User: This site poses a mixed chemical problem. Greasy and aromatic residues (F57, F62, F93, F104) lie close to charged ones (R9, R56, R61, E86, E98), so a binder has to bury the first without stranding the second. The target is a DUF2716 domain-containing protein from Actinomycetes, and the binder is a 63-residue minibinder.
Target sequence: MPSVTVDLRPIFAARSHLGFAAGANAVNSLTLLSLVRTLEPDTSLVVLDWQHQMYRFWPHRFACLPDPQWQTEVFPTGDYYIFLTEDMSTGTFGHPWEKTLCVFGEPLVSSLVPLLTSWPPTKRSNQ
Starting binder sequence: QNPPYEPISDKLQKKIRKPQDQFIKSLEKLRKKFKDFDDESYLEKVWDLLKEFLAKLYDVIFN
What does the starting interface look like?

Advisor: The binder's first few residues run beside target R56, F57 and W58. Its helix 1 meets W50, Y80 and F93, and its helix 2 covers L84, M88 and F104. All of this is computed: a model predicts the interfaces and scores each change, and nothing here has been measured.

User: Start in helix 2, where binder L54 sits against target L84 and F104. Is the L54->T mutant likely to gain or lose affinity?

Advisor: It is predicted to lose affinity, so the parent sequence stays. T54 still touches L84 but no longer reaches F104. Threonine is smaller and more polar than leucine, which probably suits this greasy spot poorly. A new hydrogen bond from binder Q20 to the backbone of target D49 doesn't rescue it.

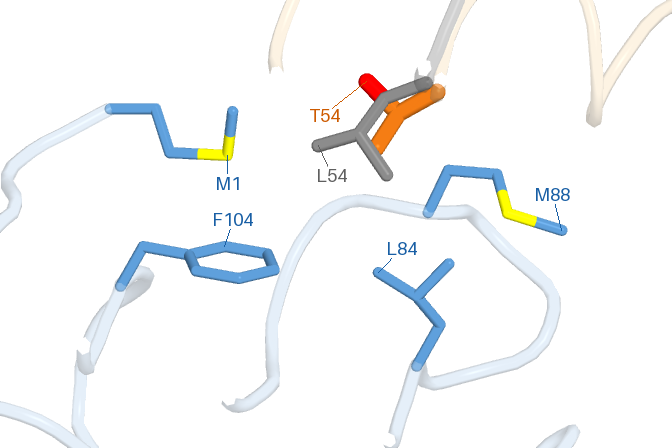
L54->T beside target M1, L84, M88 and F104, with the old side chain gray, the new one orange and the target blue. These views use one predicted model apiece and draw its polar contacts as dashes; some don't hold up in repeat predictions, and the text doesn't count them.

User: I'm deciding whether to order E6->D + R17->N + I24->V + L27->A. Does it bind better or worse than the parent sequence?

Advisor: Far worse, by prediction, and the parent sequence stays. D6 keeps its backbone pairing with target R56 but loses the salt bridge. R17 had bonded to the backbone of D49, W50 and H52; N17 loses all three and only grazes M54. A27 gives up Y80 and F93, while V24 keeps W50 and Y80. Several contacts vanish together, so the blame can't be divided.

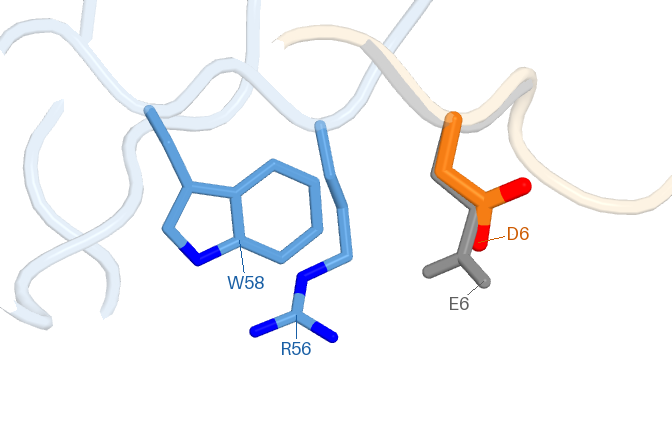
E6->D beside target R56 and W58.

User: Back to position 54, this time with L54->M. Does it lose or gain affinity relative to the parent sequence?

Advisor: It gains affinity in the model and becomes the new parent sequence. M54 touches the same two target residues as leucine did, L84 and F104. Methionine stays nonpolar, which fits the greasy surroundings, but the contacts don't fully explain the gain. Nearby, binder L43 now reaches T5.

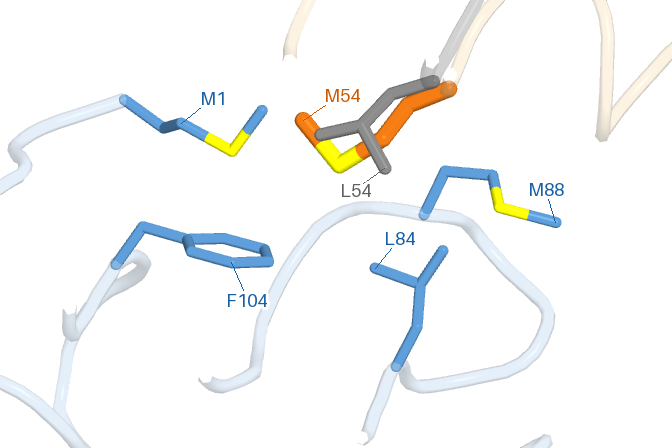
L54->M beside target M1, L84, M88 and F104.

User: Binder Y5 sits among target Y55, F57, F62, W70 and Q71, while D38, in a loop, has no lasting contact in this parent sequence. Is Y5->W + D38->M likely to gain or lose affinity?

Advisor: It is likely to gain affinity, and it is carried forward. W5 keeps all five neighbors and adds V47, T72 and F83. M38 now rests against T5 and D7. Tryptophan's larger aromatic surface plausibly helps in such an aromatic pocket, but the two replacements arrive together, so their shares are unknown.

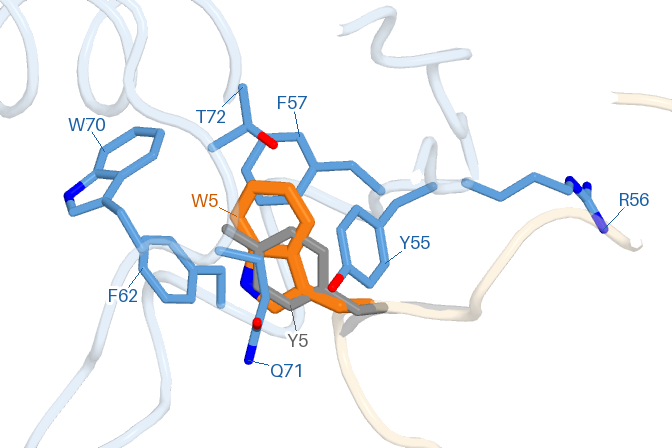
Y5->W beside target Y55, R56, F57, F62, W70, Q71 and T72.

User: Next is N2->I + P4->N + W47->F + F53->L, two replacements near the start of the chain and two in helix 2. Better or worse?

Advisor: Neither; predicted binding is about the same, and the parent sequence stays. I2 still meets target R61. N4 keeps its backbone bond with W58 but drops L65. F47 holds on to M1, S3 and F104, whereas L53 loses L48 and has only a weak touch on I82. Most of the interface survives, which may be why little changes.

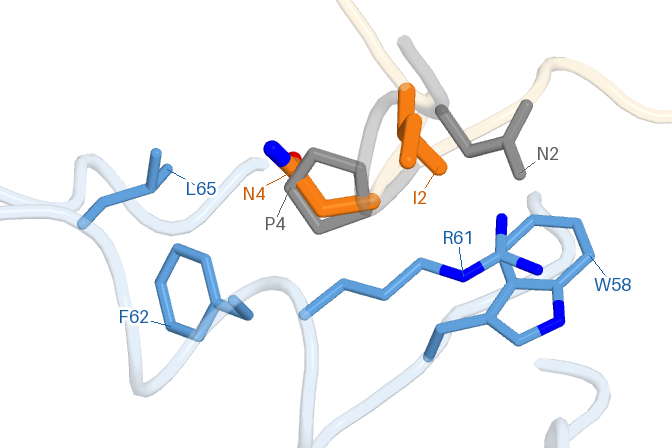
P4->N and N2->I beside target W58, R61, F62 and L65.

User: Binder F23 faces target F93 from helix 1, and V46 lies at the edge of helix 2. Does F23->H + V46->I lose or gain affinity?

Advisor: It loses affinity in the prediction, so it isn't kept. H23 still touches F93, and I46 shifts its slight contact from F93 to H95. Q20 also loses its hydrogen bond to the backbone of D49. Histidine is more polar than phenylalanine, a possible reason, but the pair isn't separated.

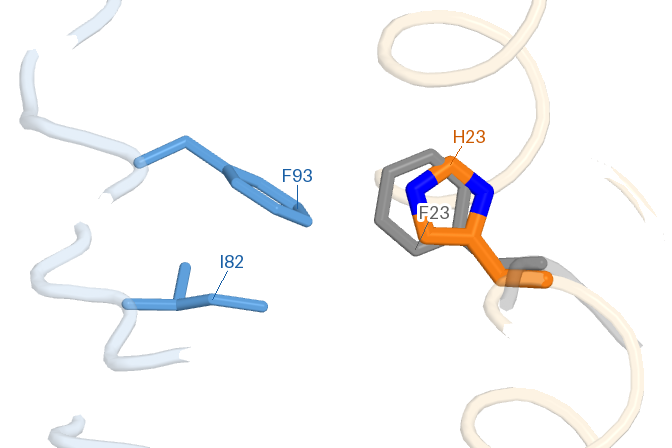
F23->H beside target I82 and F93.

User: Binder I24 touches target W50 and Y80, and F37 touches E98. Is I24->M + F37->N likely to gain or lose affinity?

Advisor: It is likely to lose affinity, and the parent sequence stays. M24 keeps both aromatic neighbors, but N37 lets go of E98. Two salt bridges also disappear, binder E6 with R56 and binder R31 with E98. Weaker charge pairing may contribute, though neither replacement can be singled out.

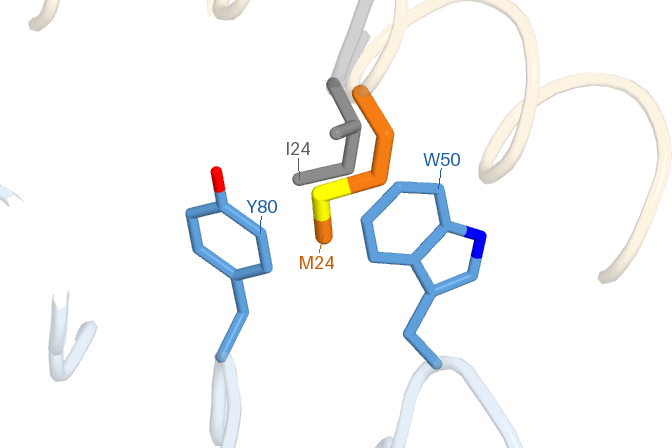
I24->M beside target W50 and Y80.

User: Then isolate the charge at position 6. Does E6->L bind better or worse than the parent sequence?

Advisor: About the same, according to the model, so there is no change of parent. L6 loses the salt bridge with target R56 but keeps the backbone pairing with that residue and the contact with W58. The backbone pairing doesn't depend on side-chain charge, which may be why the loss is tolerated.

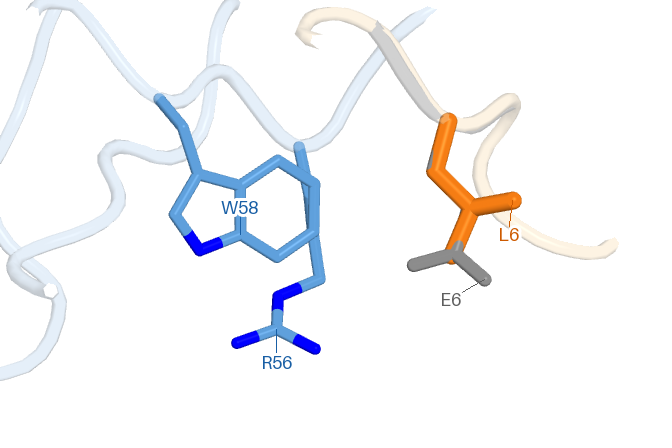
E6->L beside target R56 and W58.

User: Binder Q20 bonds to the backbone of target D49 and touches W50. Does Q20->M lose or gain affinity?

Advisor: Neither is predicted, and the parent sequence stays. M20 gives up the hydrogen bond, keeps W50 and adds L48. One polar contact is exchanged for one greasy contact, which looks like an even trade.

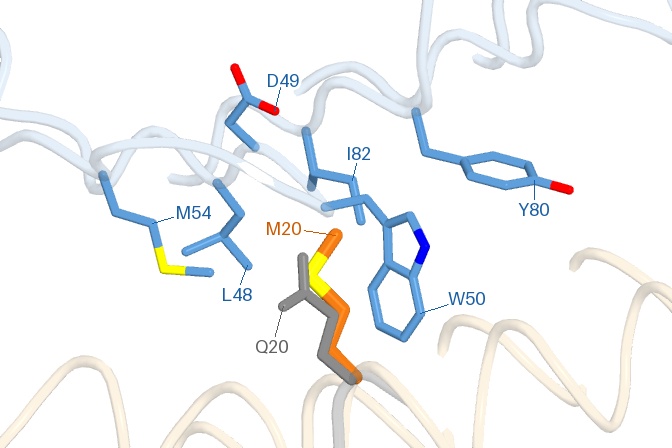
Q20->M beside target L48, D49, W50, M54, Y80 and I82.

User: Binder L57 rests on target M88 from helix 2. Is L57->V likely to gain or lose affinity?

Advisor: Likely neither; the predicted affinity holds and the parent sequence stays. V57 is shorter but still nonpolar, and it keeps its contact with M88.

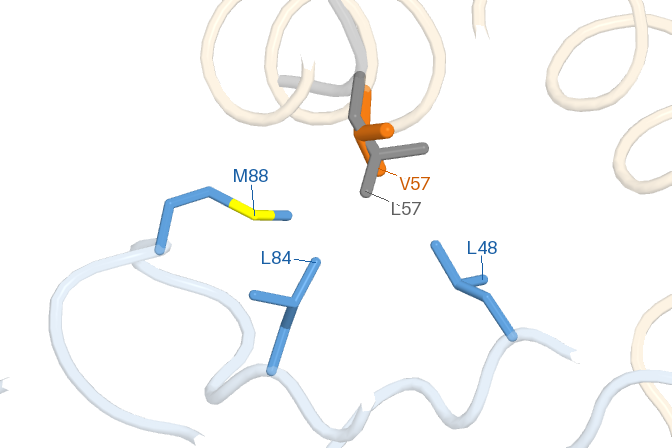
L57->V beside target L48, L84 and M88.

User: Now four together: P4->I + I8->F + Q20->M + F37->P. Better or worse than the parent sequence?

Advisor: Better, by prediction, and this mutant becomes the parent sequence. I4 adds target F57 to R61, F62 and L65. F8 adds V46 and R56 to M54 and Y55. M20 again swaps the D49 bond for L48, and P37 keeps E98. The salt bridge from E6 to R56 goes, while binder D36 gains one with R9. Extra nonpolar contact probably helps. Q20->M alone was neutral, but the other three aren't isolated.

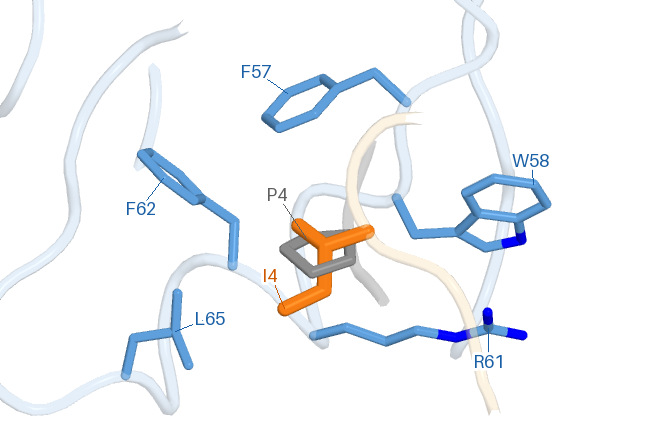
P4->I beside target F57, W58, R61, F62 and L65.

User: What about P3->Q + E28->F + W47->M + F53->Y? Does it lose or gain affinity?

Advisor: Neither, in the model, so the parent sequence stays. Q3 keeps its backbone bond to target R61 and its contact with W58. M47 still covers M1, S3 and F104, and Y53 still covers L48 and I82. F28 finds no lasting partner. With the main contacts preserved, a flat result is unsurprising.

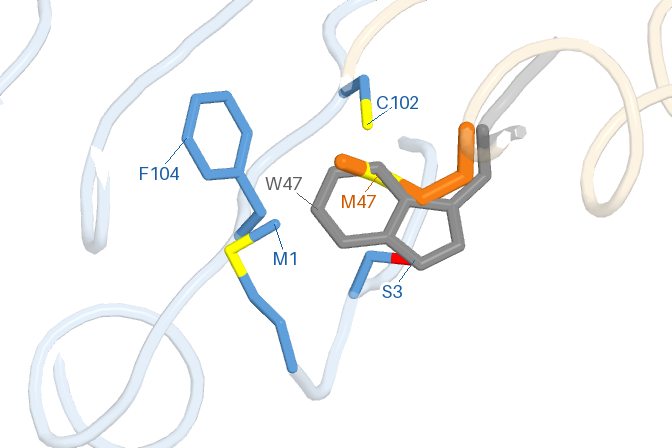
W47->M beside target M1, S3, C102 and F104.

User: Is R17->N + R31->L + D36->Y + L57->Q likely to gain or lose affinity?

Advisor: It is likely to lose a great deal, and the parent sequence stays. N17 again loses the bonds to the backbone of target D49, W50 and H52, with just a faint touch on M54 left. L31 and Y36 lose salt bridges with E98 and R9. Q57 loses L48 and M88, perhaps because a polar side chain suits that greasy patch badly. The damage is spread too widely to assign.

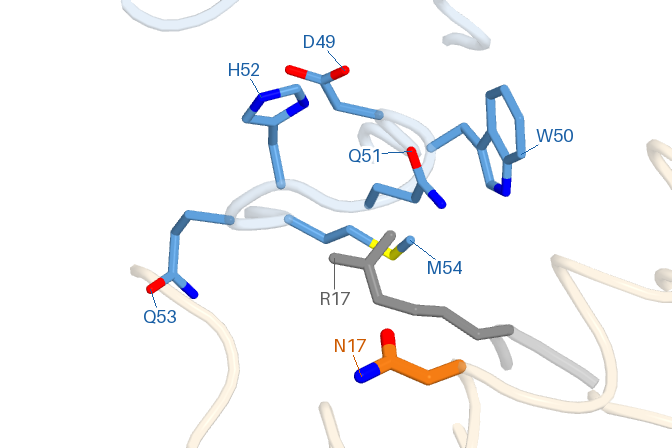
R17->N beside target D49, W50, Q51, H52, Q53 and M54.

User: E6->W + I24->V puts a bulky aromatic at position 6. Better or worse?

Advisor: About the same, as predicted, and the parent sequence stays. W6 keeps the backbone pairing with target R56 and the contact with W58, gaining no new partner despite its size. V24 keeps W50 and Y80.

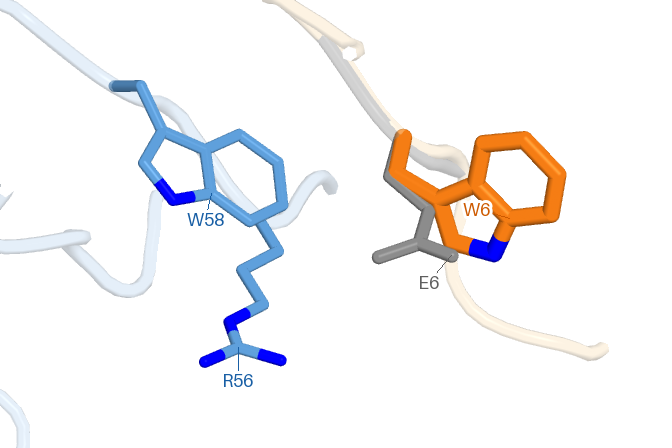
E6->W beside target R56 and W58.

User: Does E6->M + R17->F + M54->F + Y58->K lose or gain affinity?

Advisor: Neither is expected, so the parent sequence stays. F17 loses the three hydrogen bonds that R17 made but, unlike N17, keeps firm contact with target Q51 and M54. That retained contact may soften the loss. F54 adds I82 to L84, M88 and F104, while M6 and K58 hold their old contacts.

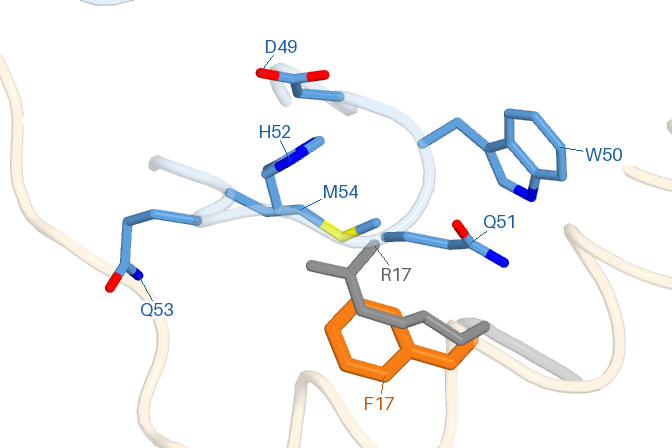
R17->F beside target D49, W50, Q51, H52, Q53 and M54.

User: Is I4->M + F62->E likely to gain or lose affinity? Binder F62 sits near the end of helix 2, against target E86.

Advisor: Likely neither; predicted affinity holds and the parent sequence stays. M4 loses F57 but keeps R61, F62, L65 and the backbone bond with W58. E62 loses E86, its only contact, so that position seems to matter little.

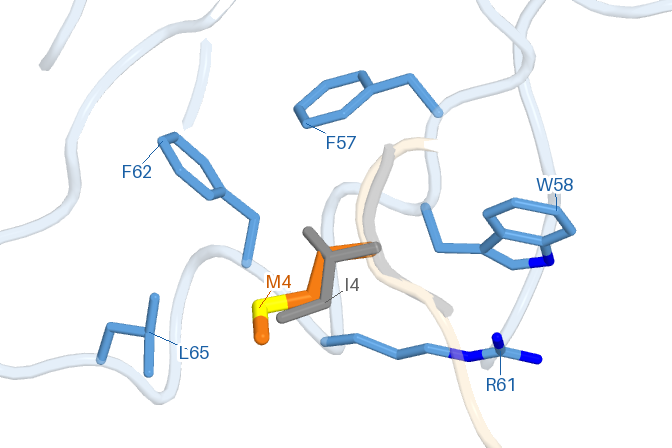
I4->M beside target F57, W58, R61, F62 and L65.

User: M54->A cuts the side chain at 54 right down. Better or worse?

Advisor: About the same, the model says, and the parent sequence stays. A54 loses target L84 and F104, keeping only M88, while binder M20 picks up I82. Alanine is small but nonpolar. Beside the L54->T result, this hints that polarity matters more than size here, though the two were tested in different parent sequences.

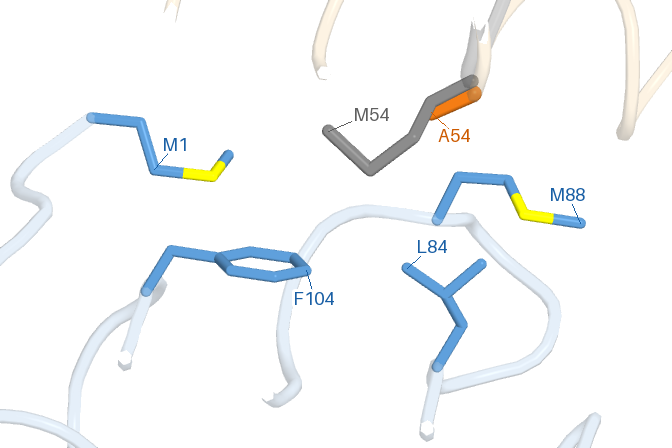
M54->A beside target M1, L84, M88 and F104.

User: E6->R + R31->S places a positive charge near target R56 and removes one near E98. Does it lose or gain affinity?

Advisor: Neither, by prediction, and the parent sequence stays. R6 sits close to a like charge, which should be unfavorable, yet its backbone pairing and W58 contact persist. S31 loses the salt bridge with E98. The contacts don't clearly show why the cost is so small.

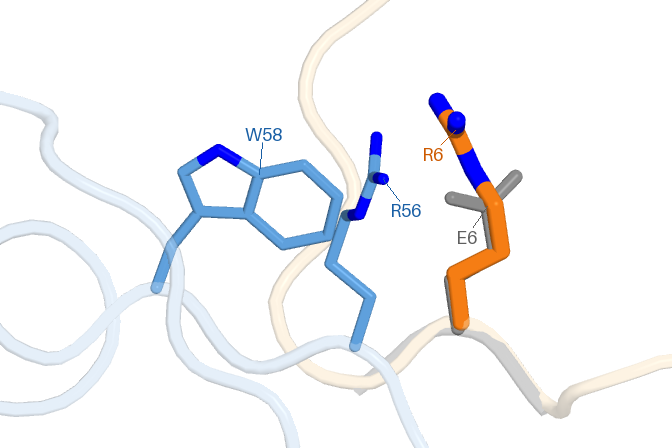
E6->R beside target R56 and W58.

User: And P3->D + I4->Q + E6->R + W47->F: gain or loss?

Advisor: Likely neither, so the parent sequence is unchanged. D3 loses target W58 and Q4 loses F57, but both keep their backbone bonds, to R61 and W58 respectively. F47 adds C102, and M38 gains K123. These gains may offset the losses.

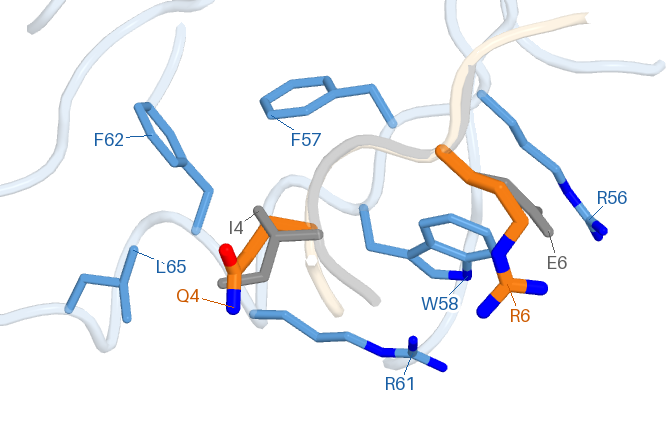
I4->Q and E6->R beside target R56, F57, W58, R61, F62 and L65.

User: Which sequence stands as the overall best?

Advisor: The one carrying P4->I, Y5->W, I8->F, Q20->M, F37->P, D38->M and L54->M, predicted to bind far better than the start.
Final binder sequence: QNPIWEPFSDKLQKKIRKPMDQFIKSLEKLRKKFKDPMDESYLEKVWDLLKEFMAKLYDVIFN

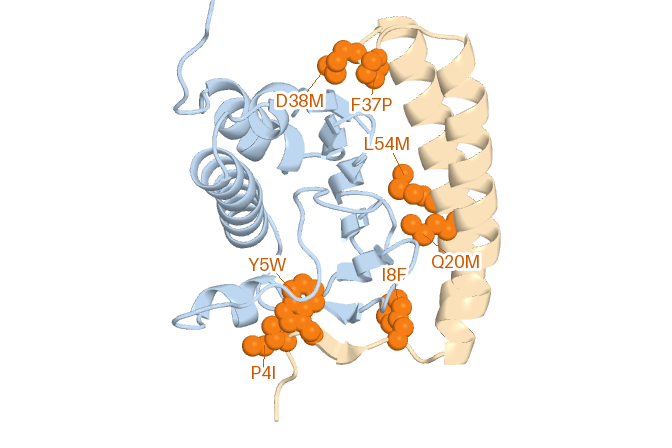
The whole final complex, target pale blue and binder pale orange, with side chains that differ from the start as orange spheres.

User: So what does this target want from a binder?

Advisor: The predictions favor a large aromatic at binder position 5, among target Y55, F57, F62 and W70, though tryptophan's gain came alongside D38->M. Position 54 wants a nonpolar side chain facing L84, M88 and F104; threonine is the one to avoid. Position 57 tolerates valine, while glutamine appears only in a mutant that fell sharply.

At position 17, arginine bonds to the backbone of D49, W50 and H52. Phenylalanine passes in a neutral mutant, but asparagine appears in both of the steepest losses, so it is best avoided, even though it was never tested alone. Keep phenylalanine at 23, against F93, since histidine came with a loss, again in company.

Other positions are forgiving. Position 6 accepts leucine alone, and tryptophan, methionine or arginine in combinations, as long as its backbone pairing with R56 remains. Position 4 has similar freedom while it stays bonded to W58, and position 47 takes phenylalanine or methionine over M1, S3 and F104. The broad lesson is to fill the greasy patches with nonpolar side chains, keep the backbone pairing, and not to count on any single salt bridge. Whether any of these designs really binds remains unknown.